Side-chain swaps in a nanobody against 6-carboxy-5,6,7,8-tetrahydropterin synthase

The surface that this nanobody covers on Lactobacillus 6-carboxy-5,6,7,8-tetrahydropterin synthase is made of one face of a helix, short stretches of strand, and loops that include both ends of the chain. All structures and binding outcomes described here are computed, not measured.

The target sequence is: MTKYHTYIFTTYLNASHAIRWIKGTGQAHPHTYEIRYSFHLNKDKLIQFNEIEEAIEKILKPFNNQFLNEVKPFDKTNPTLENLTNFLCDSFSEELEKANCSLDEISVSESPMRTYKITLN

The starting nanobody sequence is: QLQLVESGGGLVQAGGSLRLSCTASGRTDAMGWFRQGPGKEREFVALISRKGERTYYADSVKGRFTISRDNAKNTLYLQMNSLKSEDTAVYYCAAAKRYTRSAERYLYWGKGTRVTVSS

In silico complex, binder last:
């Protein structure tokens, strides 16, 4: 039986957003997003986990404590849970590949009751 | 059960181009190309997601090779341009459940197609 090894990291993003509807923008809602992401190493070698975490923090920094509707790309793209998760999926995947890792999945919770997950296949 | 059949290998002069194809017997998720040169270990070449929206290339082929897929035909492609003698290898098509460069995560493999680049 082949064992597959996966790392699971968790980080957080504090931000607010307002959903855009046909007739106008809804009310702003603050969230603390819980972001869980799992990845695997593409080669057997030691990696520094703090370097991964620092790269991820740099991705999140422009959004943290911000109104997402005013931060690119959500100044044009509706800042839904699904769109945020998809953006983070692409961004995290790109950074992990630089570190010789591949993203397996990412999930973003806007509350304990609502989570959206993307599995990379 | 899932079968992968590569085609399109051959002899080509350095600087030339070649297009490899891989037909799958059924639907696939992530797919990749690997190669093994004479006396070398098998190495990653390129990978593509199930829907084709995401690709990744080994540094040695970036800018020269293009991976693509046609899911209606269950076919994976590798367009190889500006070929070098170092590209001489047996090229393998492979399929995995997840987007990955790790060969051990590819569960299904073709038998390979030979590419020889003469100088």
């Amino acid at each position: 039986m082949t064992k597959y090894h996966t790392y699971i990291f968790t980080t957080y993003l504090n931000a607010s957003h307002a959903i855009r509807w046909i007739k106008g923008t809804g009310q702003a809602h603050p969230h603390t997003y819980e972001i869980r992401y799992s990845f695997h190493l593409n080669k057997d070698k030691l990696i520094q986990f703090n370097e991964i975490e620092e790269a991820i923090e740099k991705i999140l920094k422009p959004f943290n404590n911000q109104f997402l509707n005013e931060v690119k790309p959500f100044d044009k793209t509706n800042p839904t849970l699904e769109n945020l998760t998809n953006f983070l999926c692409d961004s995290f995947s790109e950074e992990l590949e630089k570190a010789n890792c591949s993203l397996d999945e990412i999930s973003v919770s806007e509350s304990p009751m609502r989570t959206y997950k993307i599995t990379l296949n | 059960q899932l079968q992968l059949v590569e085609s399109g290998g051959g002899l080509v002069q350095a600087g030339g181009s070649l297009r490899l194809s891989c037909t799958a017997s059924g639907r696939t998720d992530a797919m990749g190309w690997f190669r093994q040169g004479p006396g070398k270990e098998r190495e990653f070449v390129a990978l593509i997601s199930r829907k084709g929206e995401r690709t990744y290339y080994a540094d040695s082929v970036k800018g020269r090779f293009t991976i693509s897929r046609d899911n209606a035909k269950n076919t994976l492609y590798l367009q190889m341009n500006s070929l070098k003698s170092e590209d001489t290898a047996v090229y393998y098509c492979a399929a995995a459940k997840r987007y990955t460069r790790s060969a051990e995560r590819y569960l299904y493999w073709g038998k390979g197609t030979r590419v020889t680049v003469s100088s």

Residues are numbered sequentially along each chain, not by an antibody scheme. Each step makes one or more swaps in the parent sequence, meaning the best design so far, and is compared with it.

The first step is R54Y. The binder's R54 lies against target D90 and L120 and forms a salt bridge with D90. With this swap, predicted binding gets better. The tyrosine keeps both neighbours, hydrogen-bonds to D90 and also reaches target C89, so broader packing against the helix seems to outweigh the lost charge pair. Y54 enters the parent sequence.

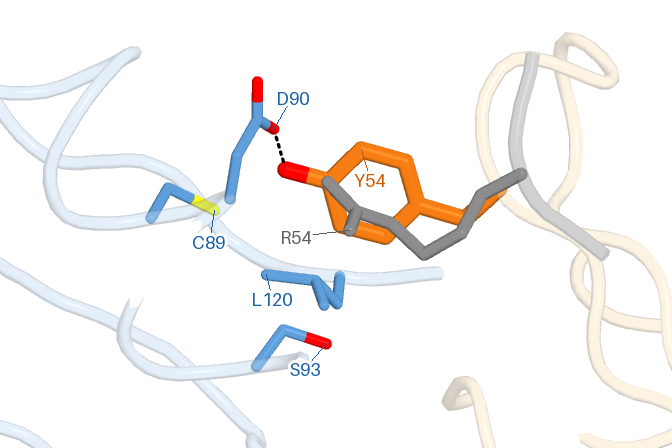
R54Y, with the old side chain in gray, the new one in orange, and target C89, D90, S93 and L120 in blue. Each close-up shows one of several predicted models, with close polar atoms joined by dashes; only those that persist from model to model count as bonds in the text.

Y54M replaces that tyrosine, which touches target C89, D90 and L120. The variant is predicted to lose affinity. Methionine retains only the packing with L120, and the likely cost is the missing contact with the helix, including the hydrogen bond to D90. Y54 stays.

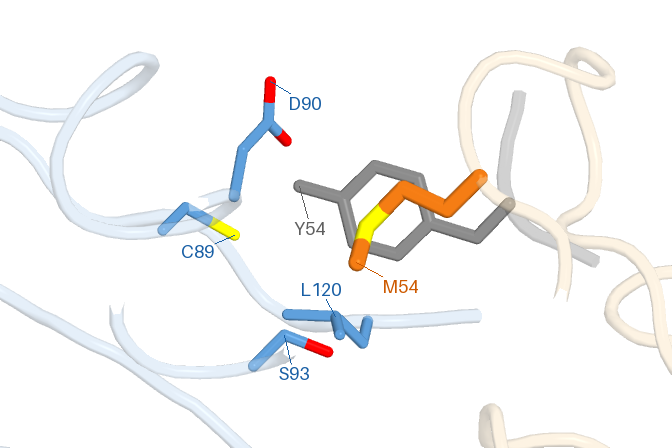
Y54M beside target C89, D90, S93 and L120.

D29Y alters a binder aspartate that rests against N121, the target's last residue. One would expect this variant to bind far more weakly than the parent sequence. The tyrosine still meets N121, and binder S102 even gains a hydrogen bond to the backbone of target L41. The contacts do not explain the loss, and the swap is dropped.

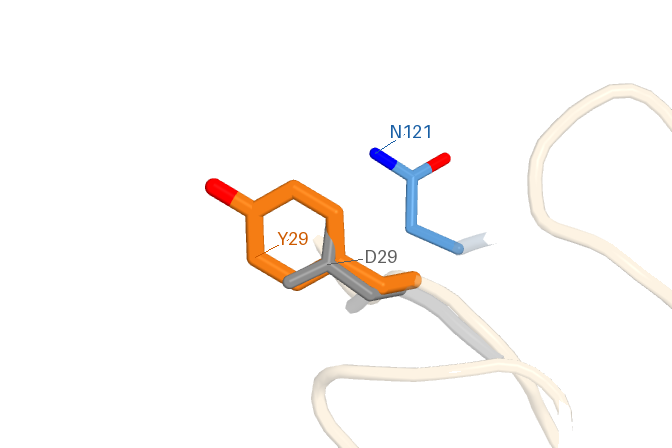
D29Y beside target N121.

Y54W puts a larger ring in place of the tyrosine that spans target C89, D90 and L120. The swap weakens modelled binding. Tryptophan keeps all these neighbours and a hydrogen bond to D90, and adds target I118. Its bulk may fit less comfortably, though the contacts show no such penalty. Touching more of the target is evidently not enough, and Y54 remains.

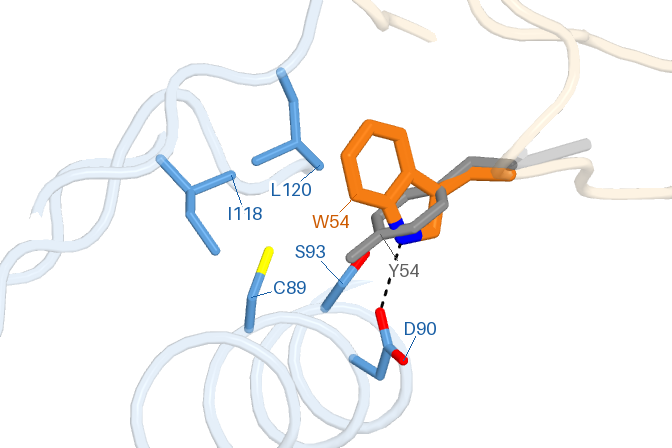
Y54W among target C89, D90, S93, I118 and L120.

The next step is S49R+R101M. Binder S49 only grazes target N121, whereas R101 lies along target N42, bonds to it through the main chain, and holds target E97 by a salt bridge and a hydrogen bond to its backbone. When binding is computed, the pair hurts it badly. The variant cannot be placed reliably on the target and is set aside. Losing the charge pair could be responsible, as could crowding at position 49.

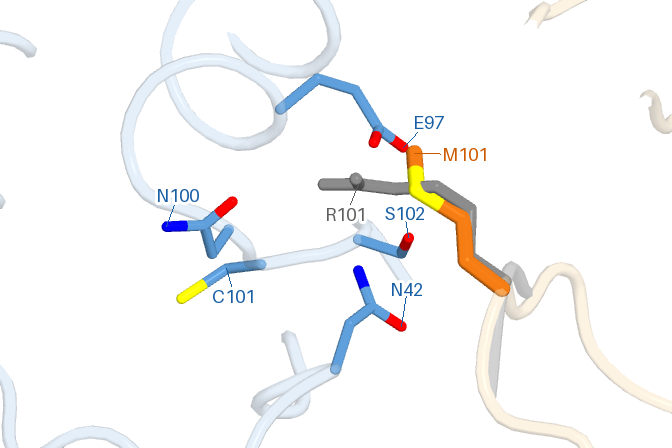
R101M, with the variant laid onto the parent's pose, near target N42, E97, N100, C101 and S102.

A30G+Y56K changes a binder alanine that brushes target N121 and a tyrosine that leans on target E97. The combination greatly weakens predicted binding and is not kept. No dependable model of the complex emerges. Lysine might seem a natural partner for glutamate, but it gives up the flat ring, while glycine can loosen a loop. Either swap could be at fault.

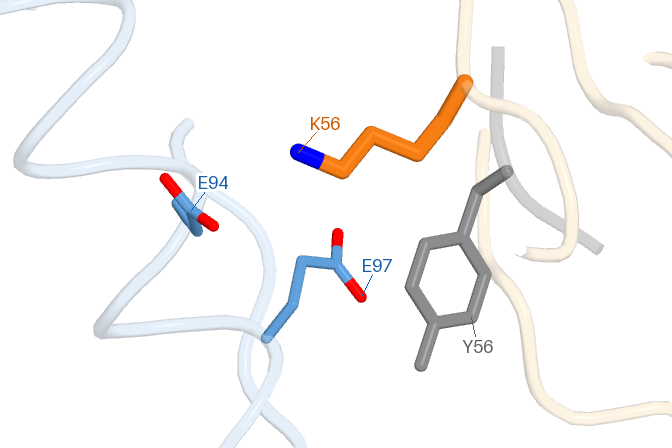
Y56K beside target E94 and E97.

Y54W+Y99N alters both the tyrosine over target C89, D90 and L120 and binder Y99, which sits against L120 and shares a backbone hydrogen bond with it. For this pair, predicted binding gets much worse, and the parent sequence stands. The binding geometry is left uncertain. Since Y54W alone costs less, removing the Y99 ring from the leucine probably adds to the damage, although Y99N is not tested by itself.

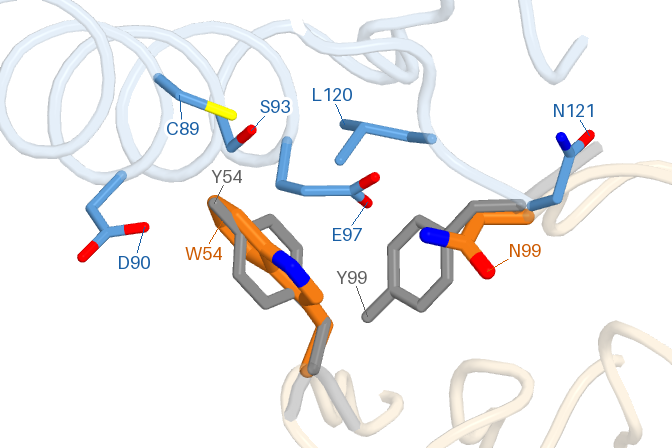
Y99N and Y54W with target C89, D90, S93, E97, L120 and N121.

Y54V puts a short, branched side chain where tyrosine covers target C89, D90 and L120. This variant is predicted to lose a great deal of affinity. Valine only skims target D90, S93 and L120. Elsewhere, binder R98 leaves target T119, and the hydrogen bond to target N42 passes from binder S102 to T100. Valine appears too short to bridge the site, and Y54 is retained.

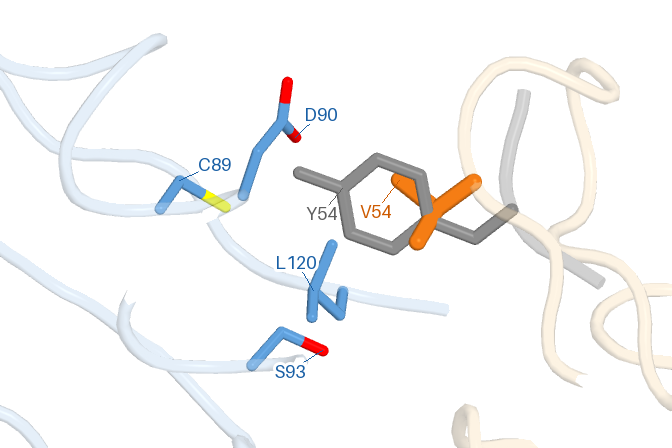
Y54V beside target C89, D90, S93 and L120.

D29N+R105D changes the binder aspartate next to target N121 and an arginine that contacts target Y4 and H40 and hydrogen-bonds to the backbone of H5. One would expect this variant to bind more tightly than the parent sequence. N29 still meets N121, and D105 keeps only Y4. Binder R98, however, moves from target T119 to Y4 and H40, and binder R50 gains a hydrogen bond to N121. The benefit may come from these neighbours settling differently, but it cannot be assigned to either swap. Both are carried forward.

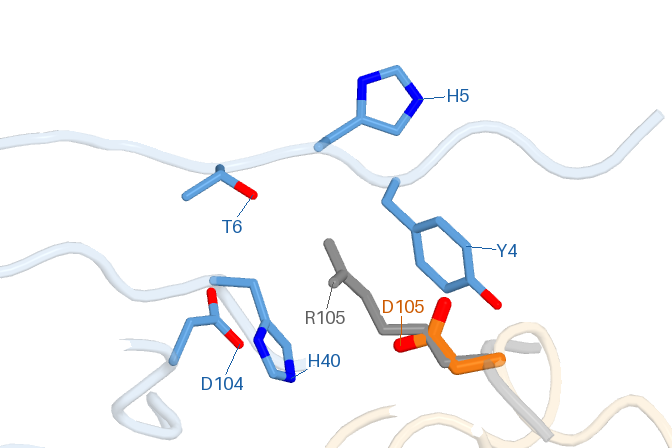
R105D with target Y4, H5, T6, H40 and D104.

A30Y enlarges the binder alanine that is in marginal contact with target N121. The swap sharply weakens computed binding and is discarded. The nanobody has no well-defined placement, so the reason is a guess: there may be no room for a ring near the target's chain end, or the binder's own loop may be distorted.

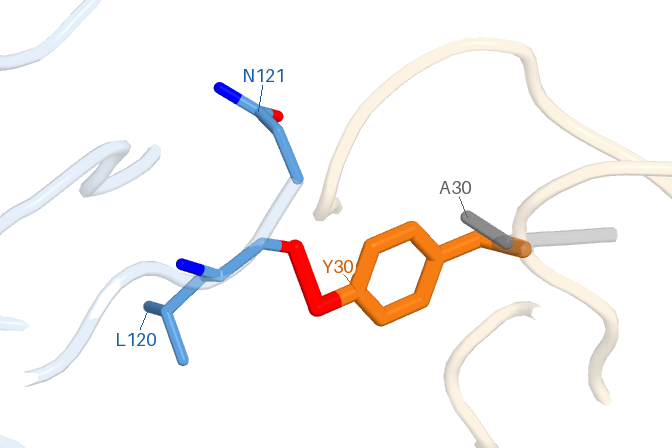
A30Y beside target L120 and N121.

S102R replaces a binder serine that hydrogen-bonds to target N42. Evaluated in the model, this swap helps binding. The arginine lies against target H40 and N42, hydrogen-bonds to the backbone of L41 and forms a salt bridge with D44. Its length probably lets it follow the loop to an acid that serine cannot reach. R102 joins the parent sequence.

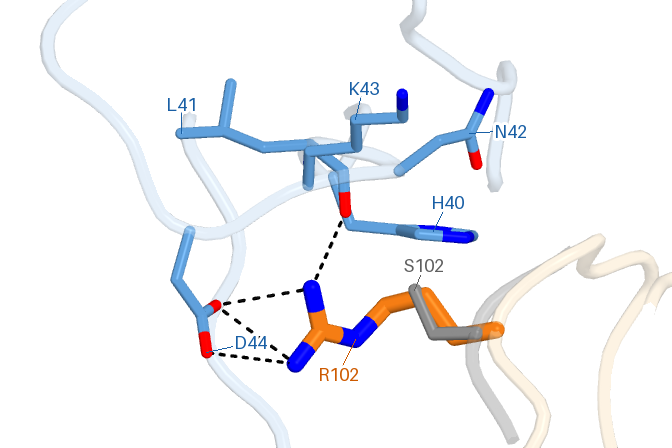
S102R along target H40, L41, N42, K43 and D44.

R101L changes the adjacent arginine, which rests on target N42, hydrogen-bonds to N100 and engages both the charge and the backbone of E97. The swap weakens predicted binding. Leucine keeps only the packing with N42, and binder R102 loses touch with target H40. A hydrocarbon can apparently stand in for the arginine's stem but not for its polar tip, so R101 stays.

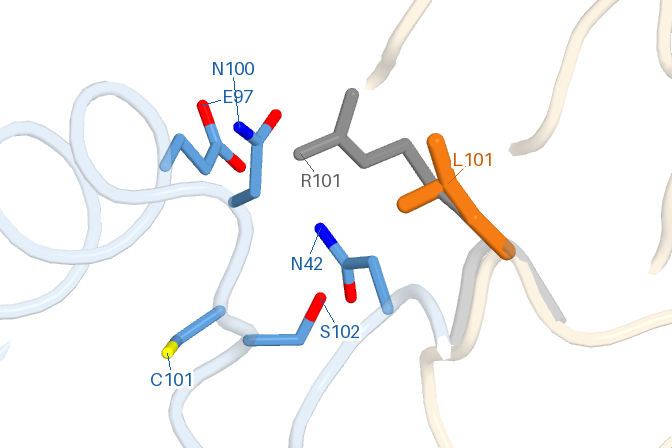
R101L near target N42, E97, N100, C101 and S102.

R98Q replaces the binder arginine that now lies against target Y4 and H40 and pairs with D104. Here, expected binding gets far worse, and the swap is rejected. No trustworthy arrangement of the complex is available to inspect. Glutamine is shorter and neutral, so loss of the salt bridge is a plausible cause, perhaps along with poorer cover of the target's rings.

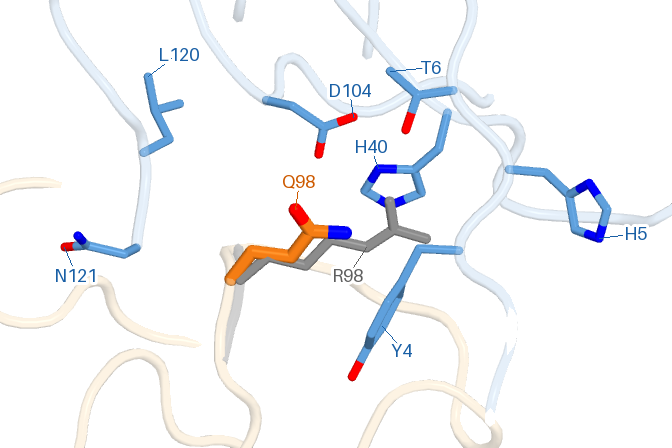
R98Q, with the variant laid onto the parent's pose, among target Y4, H5, T6, H40, D104, L120 and N121.

S49N+R102S alters the serine that grazes target N121 and the arginine that runs along target H40, L41, N42 and D44. The variant is predicted to lose affinity and is not kept. N49 remains at the fringe of N121, while the binder's S102 scarcely reaches L41 and N42. Given the earlier result for S102R alone, undoing it probably explains the loss, though a share for S49N is not excluded.

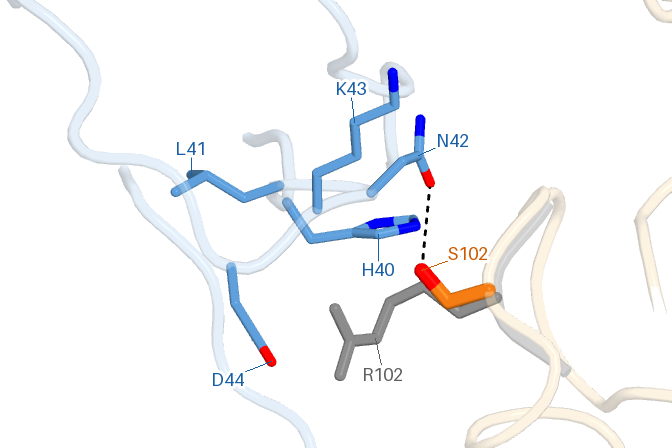
R102S along target H40, L41, N42, K43 and D44.

R50L+R102Y replaces binder R50, which holds target N121 through packing and hydrogen bonds, and R102, the partner of target D44. One would expect the variant to bind much more weakly, so the parent sequence is unchanged. Its position on the target is unresolved. Each swap removes a positive charge and hydrogen-bond donors from a polar site, and their effects cannot be separated.

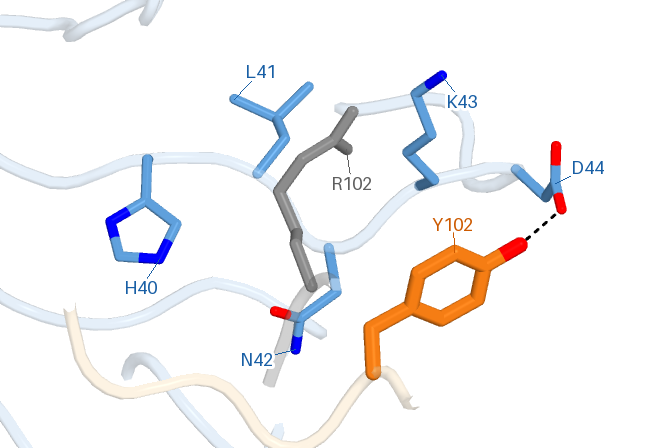
R102Y along target H40, L41, N42, K43 and D44.

R101K puts lysine in place of the arginine that contacts target N42, E97 and N100. The swap weakens modelled binding. Lysine preserves the packing with N42, the salt bridge with E97 and the hydrogen bond to N100, and adds a main-chain bond to N42, but it misses the backbone of E97. Arginine's forked tip seems to offer something that charge alone does not, and R101 is kept.

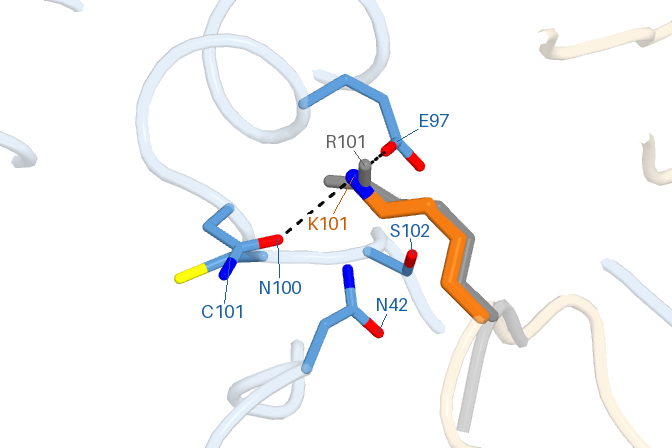
R101K near target N42, E97, N100, C101 and S102.

The best design of the series is D29N+R54Y+S102R+R105D. It is predicted to bind far better than the starting nanobody, and its interface is modelled with confidence.

Its sequence is: QLQLVESGGGLVQAGGSLRLSCTASGRTNAMGWFRQGPGKEREFVALISRKGEYTYYADSVKGRFTISRDNAKNTLYLQMNSLKSEDTAVYYCAAAKRYTRRAEDYLYWGKGTRVTVSS

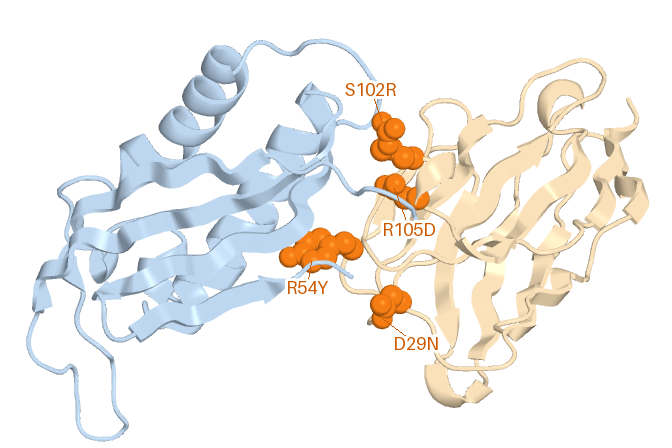
The whole final complex, with the target in pale blue, the binder in pale orange and the side chains that differ from the start as orange spheres.

Against this target, the predictions favor a binder that brings arginines to specific acidic residues: R98 to target D104, R101 to target E97 and R102 to target D44. Each also packs against nearby residues, and every replacement tried fares worse, even lysine at 101. Positive charge is not needed everywhere, since aspartate at binder position 105 is preferred to arginine when it comes together with N29.

At binder position 54 the predictions favor tyrosine, which spans target C89, D90 and L120, over arginine, methionine, tryptophan and valine. The rest of the modelled interface sets binder Y56 on target E97, Y99 on target L120, T100 at target H40 and R50 at target N121, although none of these binder residues is varied alone. The changes to avoid are tyrosine at binder positions 29 and 30, near the end of the target chain, a side chain as short as valine at 54, and neutral replacements for the salt-bridging arginines.